# Antibody Recognition of an AtuA-like Ferredoxin-Fold Protein

The target is an AtuA-like ferredoxin-fold domain-containing protein, and the binder is an antibody Fv. Residues are numbered sequentially along each chain as shown.

Target sequence: MKKIQLKKIAHARSGDKGDSSNVGLIAYKQEYYPILCAQVTPEAVRRHFSKIANGPVDRYEVPNLLALNFIIHDSLGGGGTESLKTDAQGKTHGMGLLEMEIEVPDDLIVA

Starting antibody, heavy-chain and light-chain variable domains: VH: QVQLQQSGPELEKPGASVKISCKASGYTFTNYNMNWVKQSHGKSLEWIGLIIVQGGYTSYNQKFRGKATLTVDKSSSTAYMDLLSLTSEDSAVYFCARQKPSEENPDYWGSGTPVTVSS VL: DIELTQSPAIMSASPGEKVTMTCSASSSVFSIHWYQQKSGTSPKRWIYDTSKLASGVPGRFSGSGSGNSYSLTISSVEAEDDATYYCQQQRGLSITFGSGTKVEIK

In silico complex, binder last:
């Protein structure tokens, strides 16, 4: 197993509604999806955003799109588009999620 | 009804290998991942590793790298663990335990397979 | 790796007593899960996500804690609670179990 950031195997999109953030995580390839499912758990996401989110994280699986959709409750800020909600360094929640490190097989081919 | 039916007790000599099976029923096998756990006689639980059933990807406790090999057969809904180069320290009960990918805790455990390695 | 230390290792209780056991993590974790194992049987998921009772678990059981200190409480023990209780955590794909607390009911 080797450590990589999610951005090597997935793309992310984010948006906000009220005090919650909606983040989509989309695998680039079908073979990456089970790895994302096993490691990008609601708890892993909650740990990753622990400085800015105080509520639970819900995960919804959309396997036909190779996607995981997250609702991060009690995150920073009110409504807006994903481009209008950023942290102190100007990152959207989607950009922040892509920085998460996970373990993948040593022989897994990544971008 | 969920069942994880493990293969029966094994008695082996030092240096031998053993293959333990864990046959799943009562759920969709590919929707869960499979853990393996060692329990030495009357002692604590040691995590051996995990296999991500859909991809066949494995993650091992460093202690068991080179000792244990995890595989699955999706067509028979069966998980396997091979233990290599057995010693008396490998004498234990071995459990399979399924886990939802969305959760960080195994939710159902197999009946256990006792392995005894003669001294 | 995160080590989980359970205390006490063994305890005795009479029916009706309140019992509390602890699970200490070597570094901060976000949740702890608990398993009950009766002698000669496999472990059963008992409490997950720190405080959620697994299906069929009696309401006398509760879990609490945060950071590196967690506990399992039985408000009024019954004879069927005689078992060993293990805590568990996961980081990435790696799972760690605690050393166990054996509860003996007199």
């Amino acid at each position: 197993m080797k450590k990589i950031q999610l951005k090597k195997i997935a793309h992310a999109r984010s948006g906000d509604k009220g005090d919650s953030s909606n983040v989509g995580l989309i695998a680039y390839k079908q073979e990456y999806y089970p790895i994302l499912c096993a490691q990008v758990t609601p708890e892993a996401v909650r740990r990753h955003f622990s400085k800015i989110a105080n509520g639970p994280v819900d995960r919804y699986e959309v396997p036909n799109l190779l996607a995981l959709n997250f609702i991060i409750h009690d995150s920073l800020g009110g409504g807006g588009t994903e481009s209008l909600k950023t942290d102190a360094q100007g990152k959207t929640h989607g950009m922040g999620l892509l920085e998460m490190e996970i373990e993948v097989p040593d022989d897994l081919i990544v971008a | 009804q969920v069942q994880l039916q493990q293969s029966g007790p094994e008695l082996e000599k030092p240096g031998a290998s053993v293959k333990i099976s864990c046959k799943a029923s009562g759920y969709t096998f590919t929707n869960y991942n499979m853990n393996w756990v060692k329990q030495s006689h009357g002692k604590s639980l040691e995590w051996i590793g995990l296999i991500i059933v859909q991809g066949g990807y494995t993650s091992y406790n460093q202690k068991f790298r080179g000792k244990a090999t995890l595989t699955v057969d999706k067509s028979s809904s069966t998980a396997y663990m091979d233990l290599l180069s057995l010693t008396s320290e490998d004498s234990a009960v071995y459990f399979c335990a399924r886990q939802k990918p969305s959760e960080e805790n195994p939710d159902y455990w197999g009946s256990g397979t006792p392995v005894t390695v003669s001294s | 790796d995160i080590e989980l230390t359970q205390s006490p290792a063994i305890m005795s209780a009479s029916p009706g007593e309140k019992v509390t056991m602890t699970c200490s993590a070597s570094s901060s974790v976000f949740s702890i899960h608990w398993y009950q194992q009766k002698s000669g049987t496999s472990p059963k998921r008992w409490i997950y996500d720190t405080s959620k009772l697994a299906s069929g678990v009696p309401g006398r059981f509760s879990g609490s804690g945060s950071g590196n200190s967690y506990s399992l409480t039985i408000s009024s023990v019954e004879a069927e609670d005689d078992a060993t209780y293990y805590c568990q955590q996961q980081r990435g794909l790696s799972i760690t179990f605690g050393s166990g607390t054996k509860v003996e009911i007199k």

Every structure and every binding effect described here was computed, not measured.

## Heavy-chain N33->L with light-chain R91->N

Basically, the paired swap of heavy-chain N33->L and light-chain R91->N was predicted to push binding upward, and both changes were carried forward. Heavy-chain N33, in CDR-H1, had only grazed the target's A38, whereas L33 rested firmly against it. Light-chain R91, in CDR-L3, had sat near the target's R47, positive charge beside positive charge; N91 kept a light touch there without the charge. A nonpolar match at A38 and less repulsion at R47 may both have helped, but the pair cannot be divided.

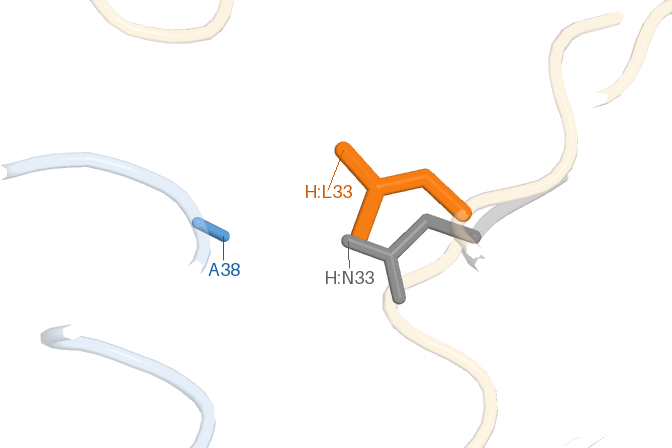
Heavy-chain N33->L beside the target's A38, with the old side chain in gray, the new one in orange and the target residue in blue. Each close-up shows one of several predicted models, with close polar atoms joined by dashes; the description keeps to bonds found in a majority of the models.

## Heavy-chain V53->I with light-chain N91->D

For the variant joining heavy-chain V53->I and light-chain N91->D, target affinity was predicted to be similar to that of the parent sequence, which stayed as it was. Heavy-chain position 53, in CDR-H2, had no lasting contact with the target as either valine or isoleucine. In CDR-L3, N91 had lightly touched the target's R47, and D91 lost even that; nearby, light-chain L93 came away from the target's A38. A negative charge might have been expected to suit R47, but D91 formed no stable partnership with it, which may be why nothing was gained.

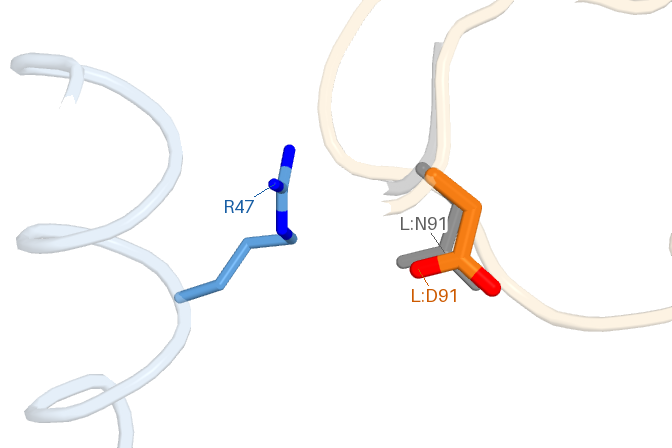
Light-chain N91->D, shown with the target's R47.

## Heavy-chain P101->F with light-chain F30->D

The form of the binder carrying heavy-chain P101->F and light-chain F30->D was predicted to grip the target far less tightly, and neither swap was kept. P101, in CDR-H3, had lain against the target's C37. F30, in CDR-L1, had covered the target's R46, R47 and S50, while its backbone hydrogen-bonded to R46. The variant could not be placed reliably on the target, so its new contacts cannot be read. Aspartate carries a charge opposite to that of the arginines, yet it is small and lacks an aromatic ring; losing that broad surface may have cost more than the charge returned. P101->F could equally have contributed.

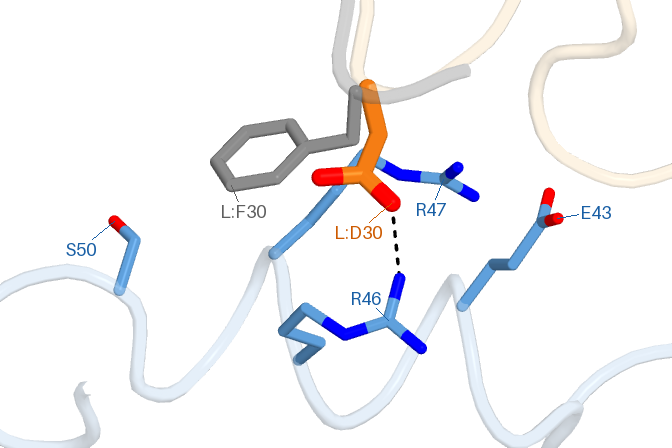
Light-chain F30->D, shown with the target's E43, R46, R47 and S50.

## Heavy-chain S102->K with light-chain G92->A

Basically, combining heavy-chain S102->K with light-chain G92->A was predicted to push binding sharply downward, so the parent sequence was retained. S102, in CDR-H3, had lightly brushed the target's C37, T41, P42, R59 and E61, and G92, in CDR-L3, had brushed R47. No trustworthy placement emerged for the variant. Both swaps added bulk where the parent had small residues, and crowding is a plausible reason, but the result does not show which change did the harm.

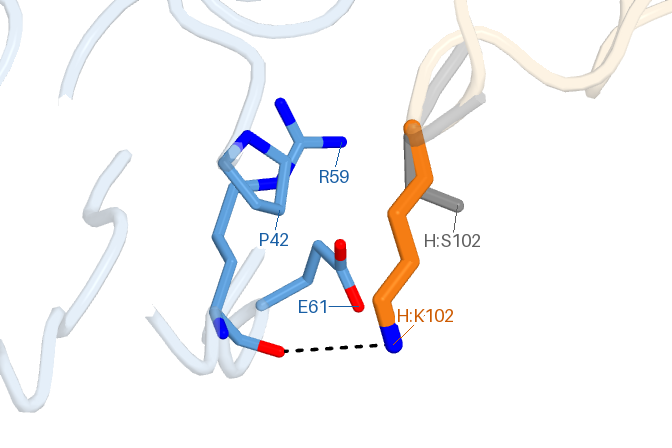
Heavy-chain S102->K, shown with the target's P42, R59 and E61.

## Light-chain F30->K

For the light-chain F30->K variant, target affinity was predicted to be far lower than that of the parent sequence, which was left unchanged. This swap stood alone, so the loss belongs to position 30 itself. The phenylalanine in CDR-L1 had lain across the target's R46, R47 and S50; with lysine there, the model no longer settled on a dependable arrangement. Lysine gives up the aromatic ring and brings a positive charge towards two arginines, and either could account for the loss.

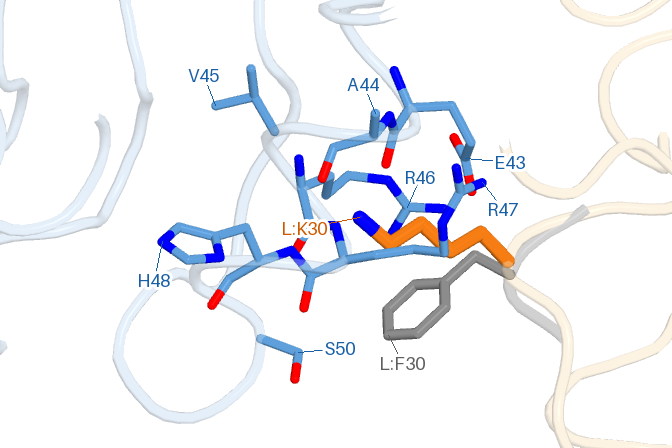
Light-chain F30->K, with the variant laid onto the parent's pose, near the target's E43, R46, R47 and S50.

## Heavy-chain L33->F

The heavy-chain L33->F form of the binder was predicted to grip the target far less tightly, and leucine stayed in place. In the parent sequence, L33 in CDR-H1 rested against the target's A38. Phenylalanine is also nonpolar, but the model could not seat the variant with any assurance. Since greasy character was preserved, the larger size and flat shape of the ring are the likelier problem: this spot beside a small alanine may simply lack room.

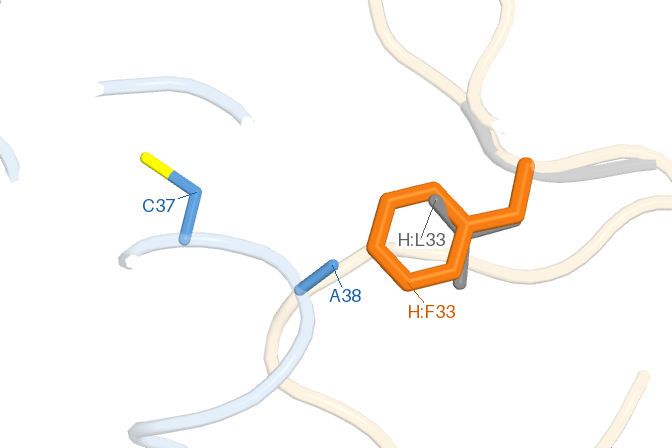
Heavy-chain L33->F, with the variant laid onto the parent's pose, near the target's C37 and A38.

## Heavy-chain T58->Y with light-chain S31->R

Basically, heavy-chain T58->Y together with light-chain S31->R was predicted to push binding strongly downward, and neither was carried forward. T58, in CDR-H2, had made only slight contact with the target's M1, and S31, in CDR-L1, had done the same with E43. The variant's position on the target was too uncertain to interpret. Arginine's charge should in principle have suited E43, so charge alone does not explain the loss; both new side chains are much larger, and either may have disturbed the fit.

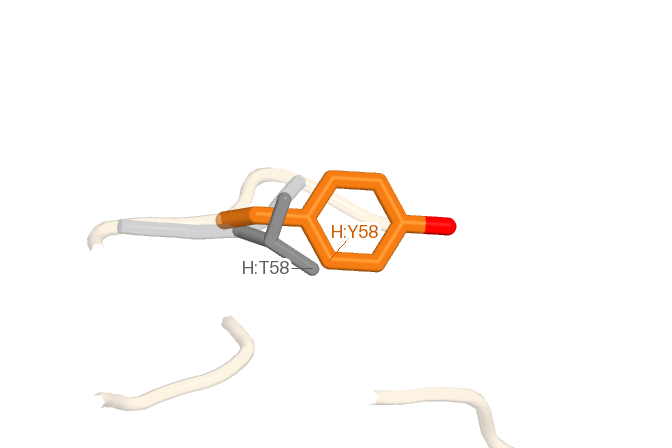
Heavy-chain T58->Y, with the variant laid onto the parent's pose; no target residue lies close enough to be drawn.

## Light-chain G92->S

For the light-chain G92->S variant, target affinity was predicted to be lower than that of the parent sequence, so glycine was kept. G92, in CDR-L3, had lightly met the target's R47. Serine instead gained a hydrogen bond to the target's Q39, yet the design still fared worse. One new polar contact evidently did not compensate for whatever was disturbed. Glycine is the smallest and most flexible residue, and this turn of the loop may depend on that.

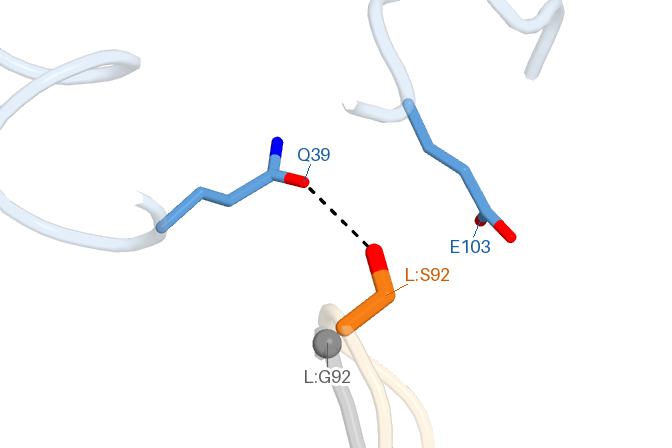
Light-chain G92->S, shown with the target's Q39 and E103.

## Light-chain Q90->K

The light-chain Q90->K form of the binder was predicted to grip the target more tightly, and K90 joined the parent sequence. Q90, in CDR-L3, had glanced against the target's R47; K90 made equally slight contact with A38 and T41. The larger changes lay elsewhere. Light-chain S31 gained a hydrogen bond to the target's E43, while heavy-chain E104 gave up its salt bridge with R47 and came near E43, a residue of the same charge. Light-chain L93 also left A38. These gains and losses point both ways, and the contacts do not explain the improvement.

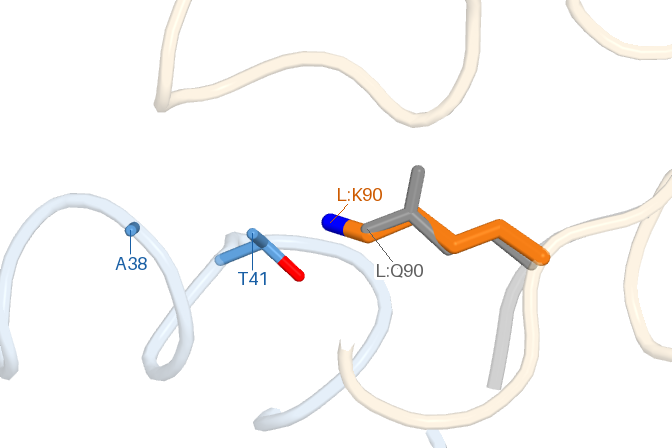
Light-chain Q90->K, shown with the target's A38 and T41.

## Heavy-chain Q54->N with light-chain F30->W

Basically, heavy-chain Q54->N with light-chain F30->W was predicted to push binding nowhere, and the parent sequence stood. In CDR-H2, N54 rested against the target's P34 just as Q54 had. In CDR-L1, F30 had lain against the target's E43, R46 and R47; W30 kept E43 and R47 but exchanged R46 for S50. Tryptophan is also broad and aromatic, which may be why so much of this contact survived, although small opposing effects from the two swaps cannot be excluded.

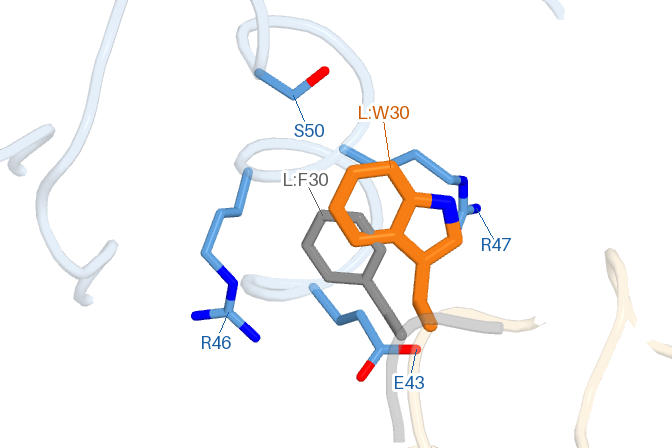
Light-chain F30->W, shown with the target's E43, R46, R47 and S50.

## Heavy-chain Y57->F

For the heavy-chain Y57->F variant, target affinity was predicted to be lower than that of the parent sequence, and tyrosine was retained. The side chain of Y57, in CDR-H2, had hydrogen-bonded to the backbone of the target's E31 while lying against I35 and P105. F57 kept P105 and reached M1 and V104, but lost I35 and the hydrogen bond. Because phenylalanine differs from tyrosine only by the missing hydroxyl, losing that polar link is the likeliest reason for the decline.

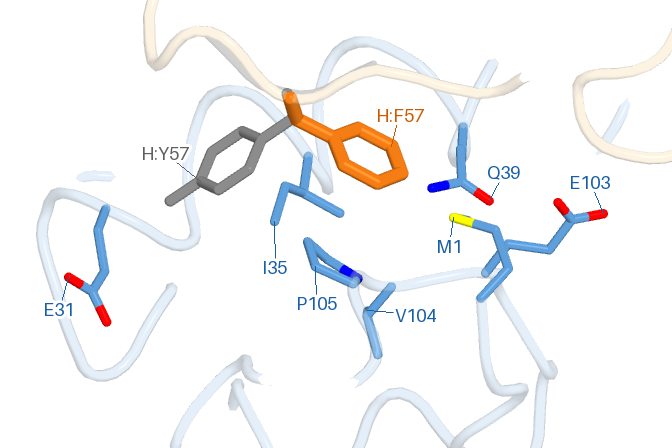
Heavy-chain Y57->F, shown with the target's M1, E31, I35, V104 and P105.

## Light-chain F30->E with light-chain S31->H

The form of the binder with light-chain F30->E and S31->H was predicted to grip the target far less tightly, and both swaps were dropped. These neighbours in CDR-L1 had worked side by side, F30 against the target's E43, R46 and R47, and S31 through a hydrogen bond to E43. With both replaced, no firm placement could be modelled. Glutamate could attract the arginines but offers no aromatic surface and would sit unfavourably near E43. The share owed to S31->H remains unknown.

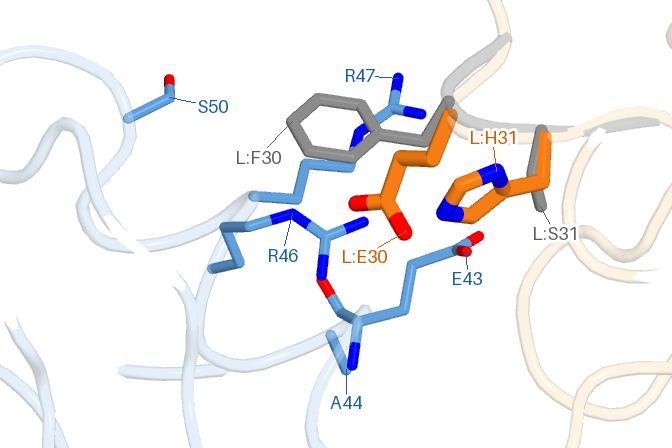
Light-chain F30->E and S31->H, with the variant laid onto the parent's pose, near the target's E43, R46, R47 and S50.

## Heavy-chain E104->K

Basically, heavy-chain E104->K was predicted to push binding nowhere, so glutamate remained. E104, in CDR-H3, had hydrogen-bonded to the target's T41 and lain against T41 and E43, despite sharing E43's negative charge. K104 replaced that tension with a salt bridge to E43, but the whole binder shifted. Heavy-chain L33 and I52 left the target's A38, with I52 moving to I35, and heavy-chain Q54 left P34 for Q30 and E31. The better charge match may have been offset by the contacts given up.

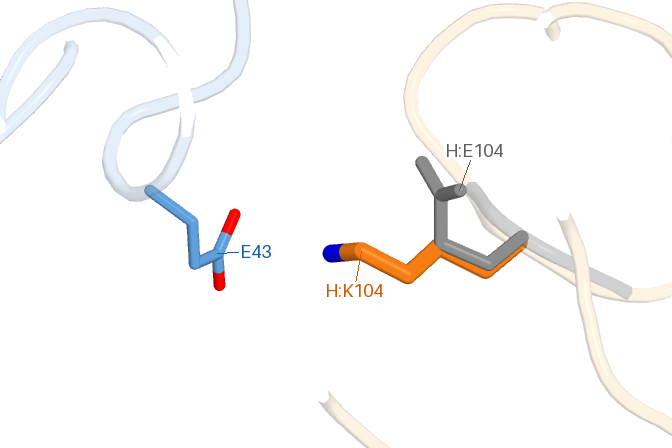
Heavy-chain E104->K beside the target's E43, with the old binder laid onto the new pose.

## Heavy-chain N105->Y

For the heavy-chain N105->Y variant, target affinity was predicted to be higher than that of the parent sequence, and Y105 was carried forward. Position 105 lies in CDR-H3, next to E104, yet neither the asparagine nor the tyrosine held lasting contact with the target. The contacts therefore do not explain the gain. An indirect effect, such as the larger aromatic side chain helping to steady the binder's own loop, is possible but unproven.

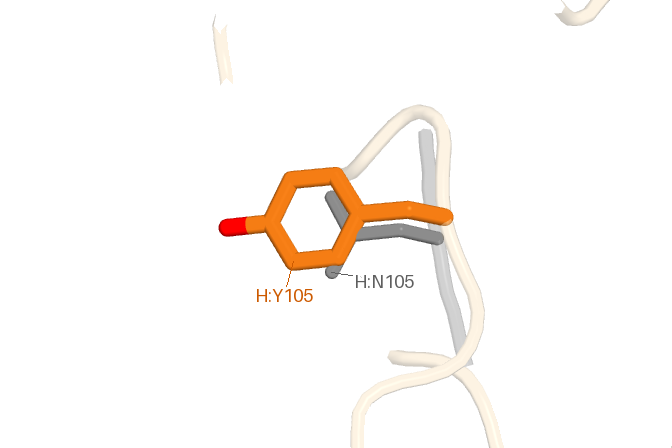
Heavy-chain N105->Y; no target residue lies close enough to be drawn.

## Light-chain S94->R

The light-chain S94->R form of the binder was predicted to grip the target just as tightly, and the parent sequence was unchanged. Position 94, in CDR-L3, had no sustained contact with the target before or after the swap. Around it, light-chain L93 regained the target's A38 while light-chain F30 lost S50. With no partner for the new positive charge and a small exchange of contacts nearby, a neutral result is unsurprising.

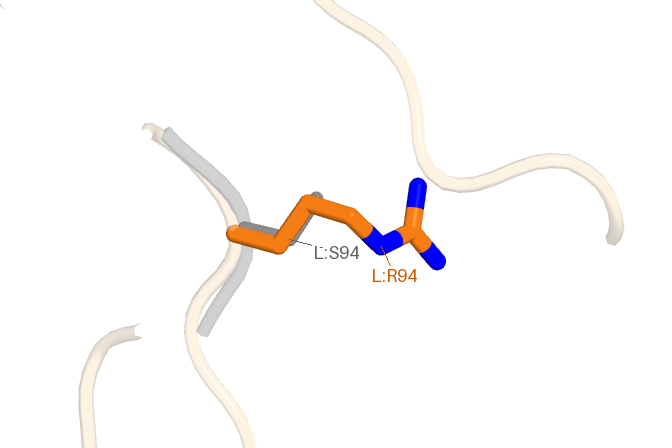
Light-chain S94->R; no target residue lies close enough to be drawn.

## Heavy-chain Y57->W with heavy-chain P101->H

Basically, heavy-chain Y57->W together with P101->H was predicted to push binding far downward, and neither was kept. In CDR-H2, W57 still met the target's P105 but lost both I35 and the hydrogen bond to the backbone of E31. In CDR-H3, H101 lay against the target's C37, as P101 had. The visible losses were at position 57, where tryptophan is aromatic but lacks tyrosine's hydroxyl. Even so, P101->H may have added to the damage in ways the contacts do not show.

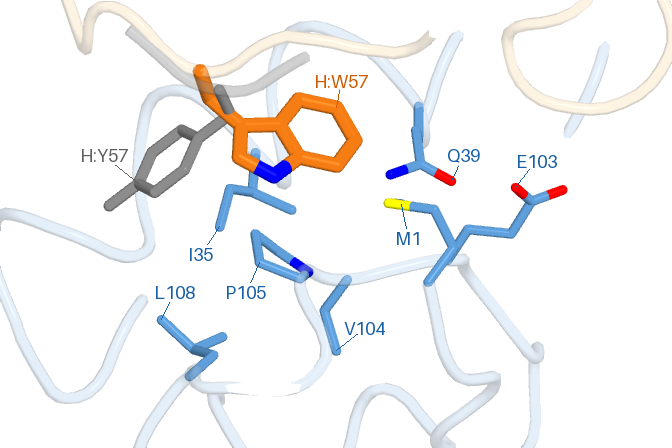
Heavy-chain Y57->W, shown with the target's I35, V104, P105 and L108.

## Heavy-chain Y57->K with heavy-chain E104->Y

For the variant combining heavy-chain Y57->K and E104->Y, target affinity was predicted to be far lower than that of the parent sequence, which was retained. The parent had Y57 bonded to the backbone of the target's E31 and resting on I35 and P105, with E104 hydrogen-bonded to T41. The altered binder had no reliable modelled placement. Lysine lacks the aromatic ring that suits I35 and P105, and tyrosine lacks glutamate's charge; which loss weighed more cannot be told.

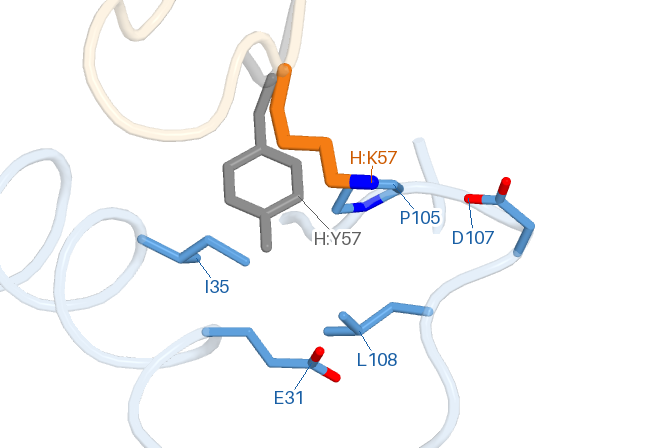
Heavy-chain Y57->K, with the variant laid onto the parent's pose, near the target's E31, I35 and P105.

## Heavy-chain S102->E

The heavy-chain S102->E form of the binder was predicted to grip the target just as tightly, and serine stayed. S102, in CDR-H3, had lightly touched the target's C37, T41, P42 and R59. E102 formed a salt bridge with R59 but also came near E61, which is negative too, while heavy-chain P101 gained contact with A38. Attraction to one neighbour may have been cancelled by repulsion from the other.

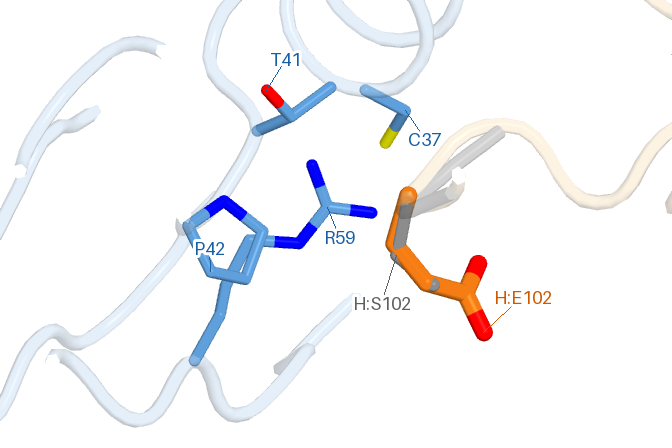
Heavy-chain S102->E, shown with the target's C37, T41, P42 and R59.

## The final design

The best design carried heavy-chain N33->L and N105->Y with light-chain R91->N and Q90->K. It was predicted to bind far better than the starting antibody.

Final antibody, heavy-chain and light-chain variable domains: VH: QVQLQQSGPELEKPGASVKISCKASGYTFTNYLMNWVKQSHGKSLEWIGLIIVQGGYTSYNQKFRGKATLTVDKSSSTAYMDLLSLTSEDSAVYFCARQKPSEEYPDYWGSGTPVTVSS VL: DIELTQSPAIMSASPGEKVTMTCSASSSVFSIHWYQQKSGTSPKRWIYDTSKLASGVPGRFSGSGSGNSYSLTISSVEAEDDATYYCQQKNGLSITFGSGTKVEIK

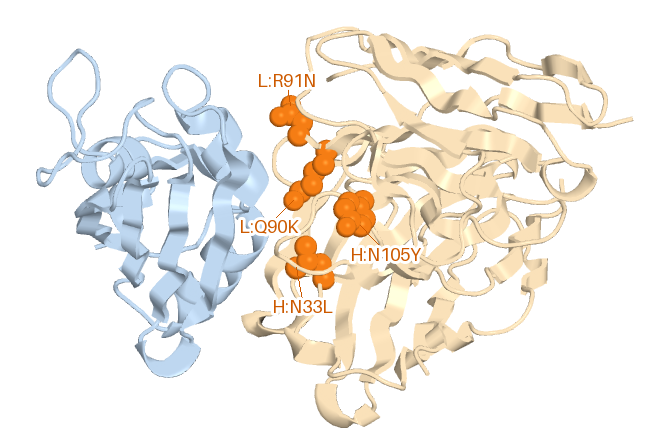
The whole final complex, with the target in pale blue, the binder in pale orange and the side chains that differ from the start as orange spheres.

## What this target wants from a binder

The predictions favor a heavy chain that sets nonpolar side chains against the target's P34, C37 and A38. At position 33, leucine fits and phenylalanine does not; leucine's advantage over asparagine is less certain, having appeared alongside a light-chain swap. Position 57 wants tyrosine, whose ring and hydroxyl both appear useful: every replacement fared worse, although only phenylalanine was tried alone. P101 is best left in place, with the caution that its replacements always came with other changes. Position 104 tolerated a reversal of charge by shifting the whole pose, and glutamate at 102 brought no net gain.

On the light chain, position 30 wants a broad aromatic side chain over the target's E43, R46 and R47. Phenylalanine served, and tryptophan appeared tolerable; lysine failed alone, and the acidic residues failed in company. Beside it, S31 offers a small polar partner for E43. Position 92 favors glycine, position 90 favors lysine for reasons the contacts leave open, and an uncharged residue at 91 avoids placing a positive charge beside R47.

What to avoid, then, is bulk beside A38, the loss of aromatic surface at light-chain 30, and the assumption that a new hydrogen bond or salt bridge must pay for itself. The gain from heavy-chain Y105, which never held the target, is a reminder that residues outside the contact surface can matter too.